# Minibinder design against a Nocardia DUF4189 domain-containing protein

Target, the Nocardia DUF4189 domain-containing protein (possibly a single domain of it): MKYTAGKAVLGLFASTTVAFVAAGAGQAHAEPGPDGSYYGSRAITVDANGASVSTAWNYPNWAESDAAALDDCRAKGGRNCTIIVRFVDGCGAIAERDGRYVGGTGPNRAEAERAALAAFGPPPVNFGSSAPSAARIVGTTLCTSNVE

Starting binder: SIAEILRRYQRDRREIHWRLAAIYNYLQAQVLLYGTITEAEMAKEMKKAEKKAAKEEKKVEKKAEKEVEEEEKKEAKRHGQ

Predicted starting complex, target first:
């Protein structure tokens, strides 16, 4: 075990935007998996007040990071919490357009954000139509400790 | 060197995991944004992808183990004289 897991870091991120009840809330873990990788998951719930995102990162596997993100989402009162992004040894971003959300991942923040925005390409039923230009990244894009 | 073999192993393993994460995020978008597949269909596809990734990871691991063993034999010959 050569990789030192970072100490548990409570994510102190800027909270709440107009579109979110809470943004960037999450649970940091200090231990990589047996394979030396750091795993992360982002859970989302959407209600009448907007979207709430919970993130877990630096976990030893997705089963644990998913569970931690969902637990946080539910602890904050979220209903119908869903994992929208998985990431590993990299970053996870969330994009929004017209009240709909999608995740993206990549080895760094820029690539994760580009992937999330790209998911709003042409609708599945509308060939050749351009995506609305209103897609935006929401919340703070988060990364595992071993990529920064 | 053994260090270089292990770095290649870790890179190859991480690429498999990155691909699996990308598949998850892509399928989730098909469910949530486009409605082209159901959650049950996504679960089936993820299970297939996970099985394929596990087989690929095992192959990458076995290749690295073989390369380390060969490198150790080379190092033993350089010092065993």
């Amino acid at each position: 075990m050569k990789y030192t897991a970072g100490k548990a870091v409570l994510g102190l991120f800027a909270s709440t935007t107009v579109a979110f009840v809470a943004a960037g809330a999450g649970q940091a873990h200090a231990e990589p998996g047996p394979d030396g990788s750091y795993y992360g998951s982002r859970a989302i719930t959407v209600d009448a007040n907007g979207a709430s995102v919970s993130t877990a990162w630096n976990y030893p596997n997705w089963a644990e990071s998913d569970a931690a993100a969902l637990d946080d989402c539910r602890a904050k009162g979220g209903r119908n919490c869903t994992i929208i992004v998985r990431f590993v040894d990299g970053c996870g971003a969330i994009a929004e357009r017209d009240g709909r959300y999608v995740g993206g991942t990549g080895p760094n923040r820029a690539e994760a954000e580009r992937a999330a925005l790209a998911a709003f390409g042409p609708p599945p039923v509308n060939f050749g139509s351009s995506a609305p230009s209103a897609a935006r990244i929401v919340g703070t894009t988060l990364c595992t400790s071993n990529v920064e | 060197s053994i260090a270089e073999i292990l770095r290649r192993y870790q890179r190859d393993r991480r690429e498999i995991h990155w691909r699996l994460a990308a598949i998850y995020n892509y399928l989730q978008a098909q469910v949530l944004l486009y409605g082209t597949i159901t959650e049950a269909e996504m679960a089936k596809e993820m299970k297939k992808a996970e099985k394929k990734a596990a087989k690929e990871e095992k192959k990458v691991e076995k290749k690295a183990e073989k390369e380390v063993e060969e490198e150790e034999k080379k190092e033993a010959k350089r010092h065993g004289q």

Nothing was measured in the lab, and every structure and effect described here is a computational prediction.

Variant 1. Ala21 to Leu and Leu32 to Ile, both in the binder's first helix, together ranked far worse than the starting design. Ala21 had rested against target Trp62, and Leu32 had only grazed target Ile84. The variant could not be placed reliably on the target. Crowding near Trp62 was a plausible cause, but the two substitutions could not be separated.

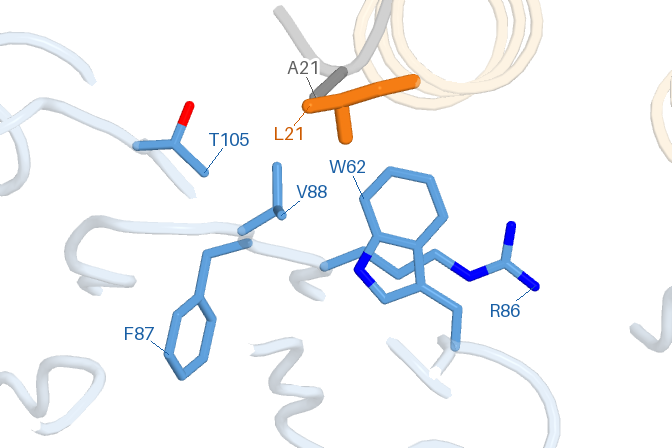
Ala21 to Leu near target Trp62, Arg86 and Val88, with the old side chain in gray, the new one in orange and target residues in blue. These views use one predicted model apiece and draw its polar contacts as dashes; only those that persist from model to model count as bonds in the text.

Variant 2. Ala21 to Lys, made alone, was predicted to diminish binding sharply, and the model found no convincing arrangement of the complex. A long, charged side chain probably could not fit where alanine's methyl group had met target Trp62.

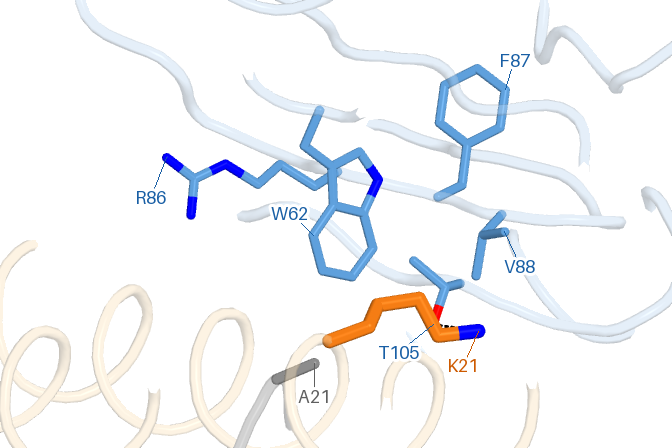
Ala21 to Lys, with target Trp62, Phe87, Val88 and Thr105.

Variant 3. The predicted effect of Asn25 to Leu was strongly negative. One helical turn beyond Ala21, the binder's asparagine had lain against target Val85 and hydrogen-bonded to the backbone of target Arg86, in a strand. Leucine's side chain cannot make that bond, which may explain why the variant's placement became uncertain.

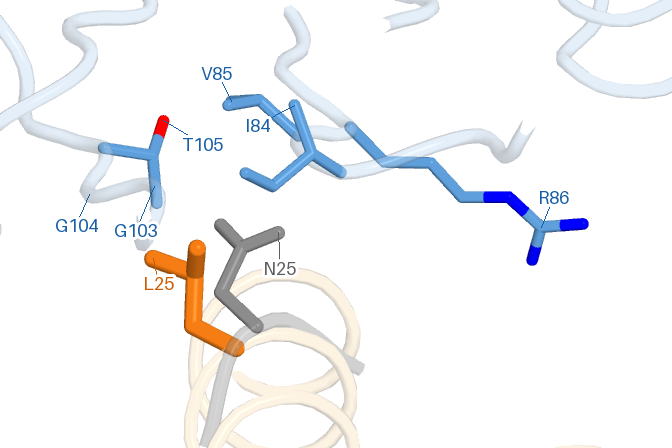
Asn25 to Leu near target Val85 and Arg86, with the variant laid onto the earlier design's pose.

Variant 4. With His17 to Lys, predicted affinity was higher. The histidine had hydrogen-bonded to target Tyr39 and touched target Val88. Lysine kept both interactions and also reached Asp35 in a target loop, forming a salt bridge. A flexible, positive side chain seemed well matched to this acidic spot, and the variant became the incumbent.

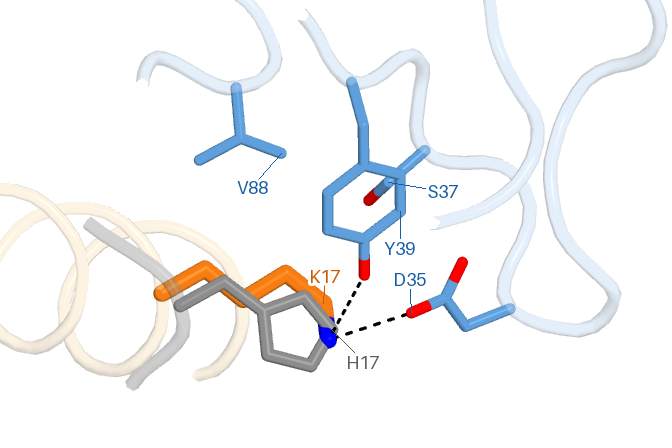
His17 to Lys, with target Asp35, Ser37, Tyr39 and Val88.

Variant 5. Tyr34 to Phe ranked about level with the incumbent and was not kept. The tyrosine had hydrogen-bonded to the backbone of Ala119 and Phe120 in a target helix, whereas phenylalanine, lacking the hydroxyl, merely brushed Ala119. Those bonds apparently contributed little.

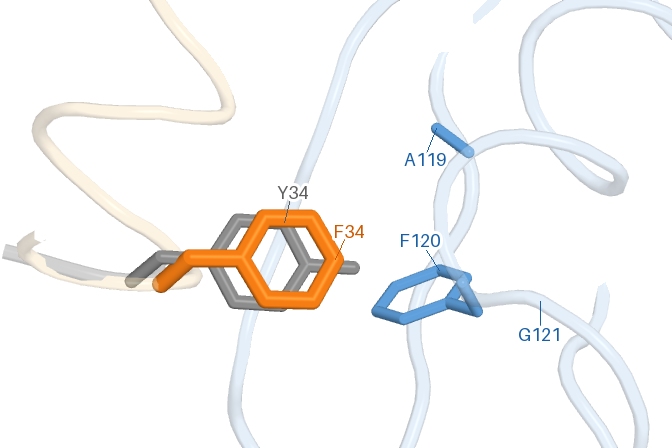
Tyr34 to Phe, with target Ala119, Phe120 and Gly121.

Variant 6. Tyr24 to Trp and Leu33 to Glu together were predicted to boost binding. Tyr24 had touched target Ile83 and Arg86 and hydrogen-bonded to the Ile83 backbone. The larger tryptophan ring gave up that bond but lay along the whole strand segment from Ile83 to Arg86. Glu33 kept leucine's contact and backbone hydrogen bond with target Arg100, and exchanged target Phe120 for Tyr101. Elsewhere, binder Ala29 met target Val102, and binder Glu50 lost a salt bridge with target Arg86. Broader ring contact or an acid near Arg100 could each have helped. Both substitutions passed into the new incumbent.

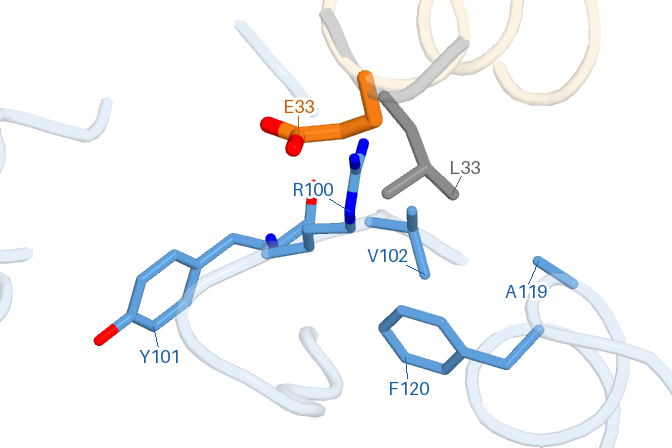
Leu33 to Glu, with target Arg100, Tyr101, Val102 and Phe120.

Variant 7. Glu33 to Ala left predicted affinity essentially unchanged, and the incumbent stayed. Alanine preserved the backbone hydrogen bond to target Arg100 but no longer packed against Arg100 or Tyr101, and binder Lys17 lost its packing with target Asp35 and Ser37. The glutamate side chain looked dispensable, which pointed indirectly to Trp24 as the source of the previous gain.

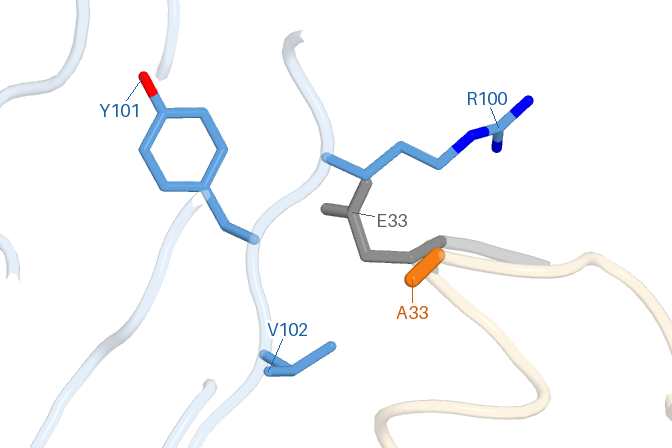
Glu33 to Ala near target Arg100 and Tyr101, with the old binder laid onto the new pose.

Variant 8. Ala22 to Thr had a neutral predicted effect and was set aside. Both side chains only skimmed target Thr105, so the extra bulk and hydroxyl seemed to find little to interact with.

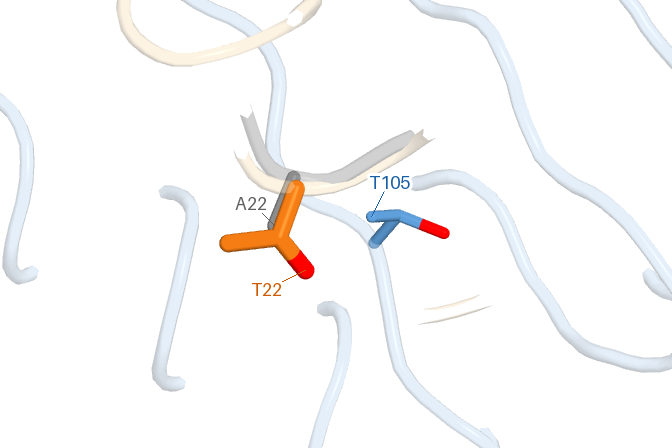
Ala22 to Thr beside target Thr105.

Variant 9. The binder carrying Glu33 to Lys was predicted to bind much more weakly. Lysine touched target Val102 instead of Arg100 and Tyr101, and the backbone hydrogen bond to Arg100 disappeared. Binder Lys17 also lost some packing, though that had been harmless in variant 7. Since alanine was tolerated here, repulsion between lysine and the positive Arg100 was a likelier cause than loss of the acid.

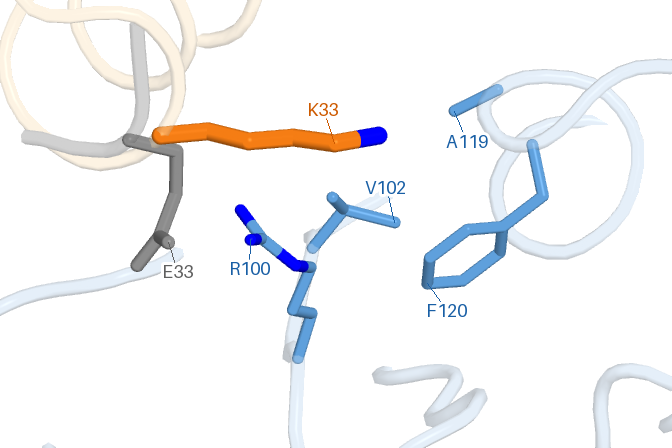
Glu33 to Lys near target Arg100, Val102 and Phe120, with the old binder laid onto the new pose.

Variant 10. Leu20 to Lys ranked neither better nor worse, so leucine remained. Lysine lay against target Trp62 as leucine had, presumably through the hydrocarbon part of its side chain. Nearby, binder Lys17 took over from binder Arg13 in hydrogen-bonding to target Ser37, while losing its bond to target Tyr39 and its packing with target Asp35.

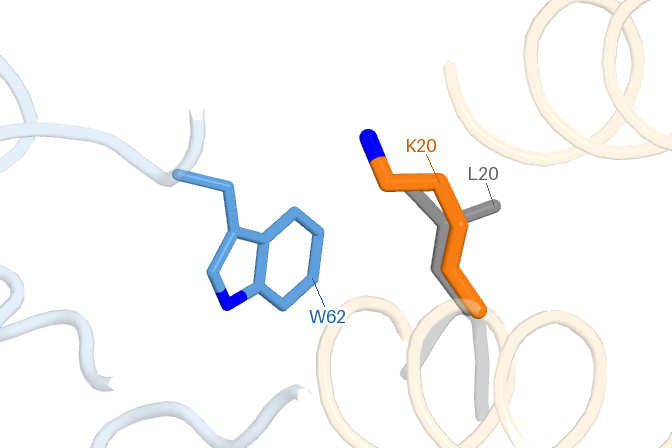
Leu20 to Lys beside target Trp62.

Variant 11. For Arg14 to Lys combined with Ala21 to Gln, predicted affinity was much lower. Arg14 had rested on target Asp89, which lysine scarcely reached. Gln21 kept the contact with target Trp62, added Phe87, Val88 and Thr105, and hydrogen-bonded to Thr105 and the Val88 backbone. However, binder Trp18 lost its bond to the target Asp89 backbone, and the bonds around binder Arg13 and Lys17 shifted as in variant 10. Glutamine may have made its contacts by displacing the helix, though neither substitution was tested alone.

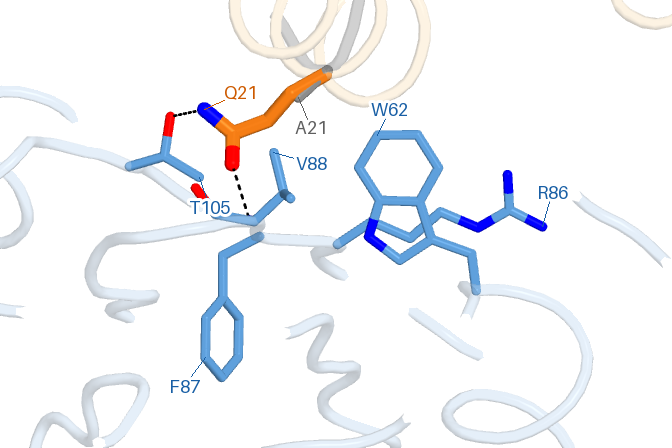
Ala21 to Gln near target Trp62, Phe87, Val88 and Thr105, with the old binder laid onto the new pose.

Variant 12. Leu32 to Val made no appreciable difference to predicted binding and was not adopted. The shorter valine gave up most of leucine's contact with target Thr82. Binder Ala29 left target Val102, while binder Glu33 gained a salt bridge with target Arg100. These changes either balanced out or mattered little.

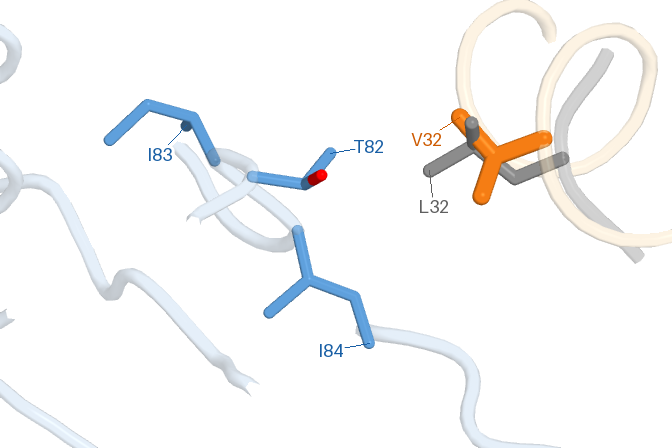
Leu32 to Val, with target Thr82, Ile83 and Ile84.

Variant 13. Glu33 to Gln ranked alongside the incumbent without replacing it. Although the binder shifted on the target, glutamine retained glutamate's interactions with target Arg100 and Tyr101 and added a hydrogen bond to the Tyr101 backbone. This was further evidence that the position did not need a negative charge.

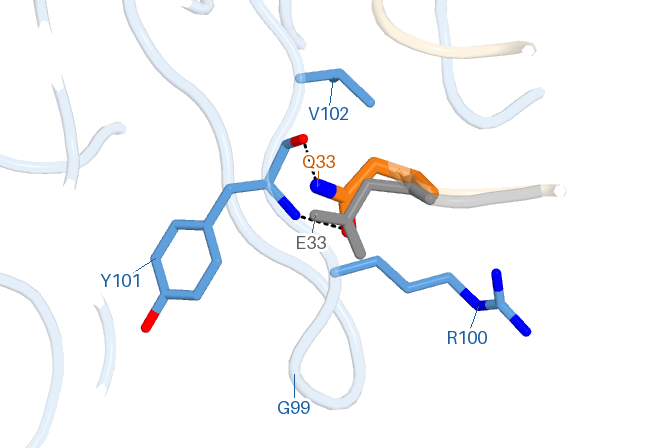
Glu33 to Gln near target Arg100 and Tyr101, with the old binder laid onto the new pose.

Variant 14. Ala21 to Val together with Asn25 to Asp was predicted to diminish binding. Valine still touched target Trp62, but Asp25 left target Val85 and Arg86 and formed a salt bridge with target Lys7. The binder moved, loosening the contacts of its Lys17 and Trp18 and bringing its Glu57 near the like-charged target Asp35. Either valine's branching or aspartate's inability to donate a side-chain hydrogen bond could have been responsible.

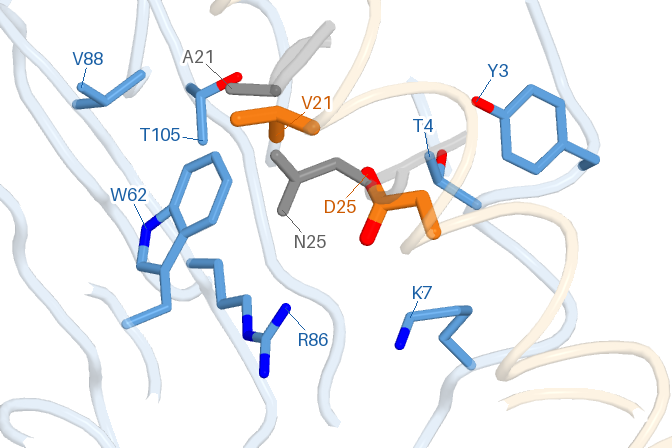
Asn25 to Asp and Ala21 to Val, with target Lys7, Trp62, Arg86 and Val88.

Variant 15. Predicted affinity held steady with Tyr34 to Arg, and tyrosine was retained. Arginine made the same kind of hydrogen bond to the target Ala119 backbone. Binder Asn25 swapped target Val85 for Thr105, binder Glu33 formed a salt bridge with target Arg100, and binder Lys17 lost some packing. Like phenylalanine, arginine suggested that position 34 was permissive.

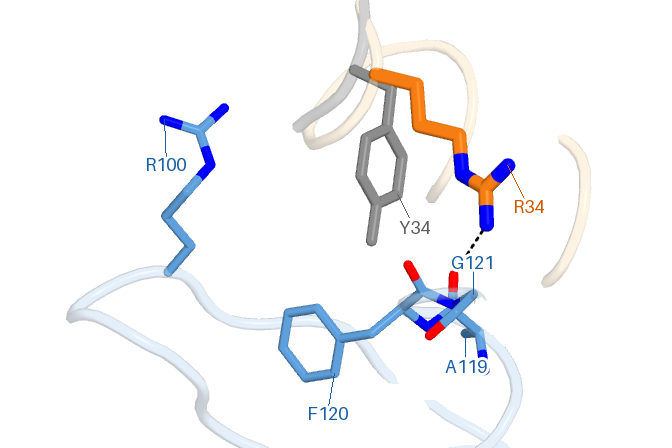
Tyr34 to Arg, with target Arg100, Ala119 and Phe120.

Variant 16. Ala21 to Ser ranked worse than the incumbent. Serine stayed against target Trp62 and added a hydrogen bond to the target Arg86 backbone, while binder Lys17 lost its packing with target Asp35. The contacts did not clearly explain the drop. Burying a hydroxyl in this snug site may have cost more than the new bond returned.

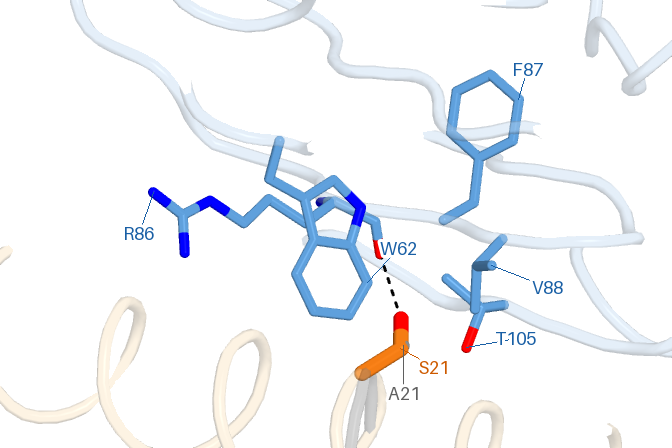
Ala21 to Ser near target Trp62 and Arg86, with the old binder laid onto the new pose.

Variant 17. The predicted effect of Ala22 to Ser was negligible, and alanine stayed. Like alanine and threonine, serine made only glancing contact with target Thr105, consistent with a position at the rim of the interface.

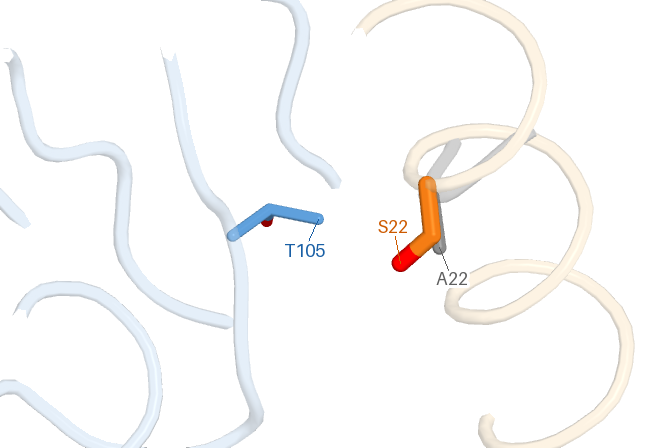
Ala22 to Ser beside target Thr105.

The best design overall was variant 6, which carried His17 to Lys, Tyr24 to Trp and Leu33 to Glu. It ranked better than the starting design, and its interface was predicted with confidence.

Final binder: SIAEILRRYQRDRREIKWRLAAIWNYLQAQVLEYGTITEAEMAKEMKKAEKKAAKEEKKVEKKAEKEVEEEEKKEAKRHGQ

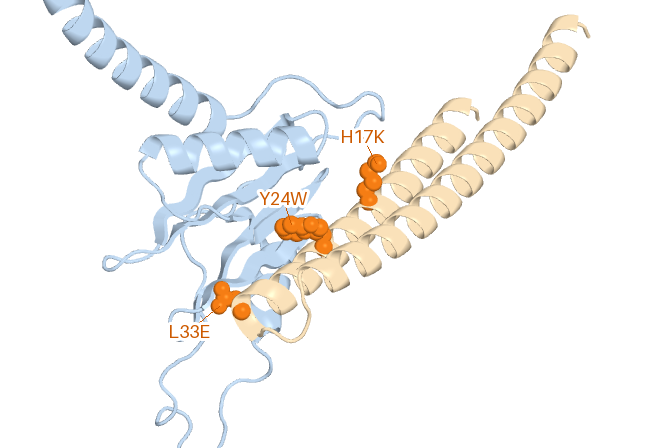
The whole final complex, with the target in pale blue, the binder in pale orange and the side chains that differ from the start as orange spheres.

The predictions favored a binder helix lying along the target strand from Thr82 to Val88, with positions 17, 21, 24 and 25 appearing to carry the interface. Position 17 did better with lysine, which paired with target Asp35. Position 21 called for a small, nonpolar alanine against target Trp62, as every variant with a larger or more polar residue there ranked worse. Position 25 favored asparagine, whose amide could bond to the target Arg86 backbone. A broad tryptophan ring at 24 probably helped, although it was never tested alone. Binder Arg13, Trp18 and Gln28 also hydrogen-bonded to the target backbone but were never varied.

Binder positions 20, 22, 32 and 34 tolerated the single substitutions tried, and position 33 accepted acidic or neutral side chains. The predictions argued against bulk or polarity at 21, against losing the amide at 25, and against a positive charge at 33 beside target Arg100.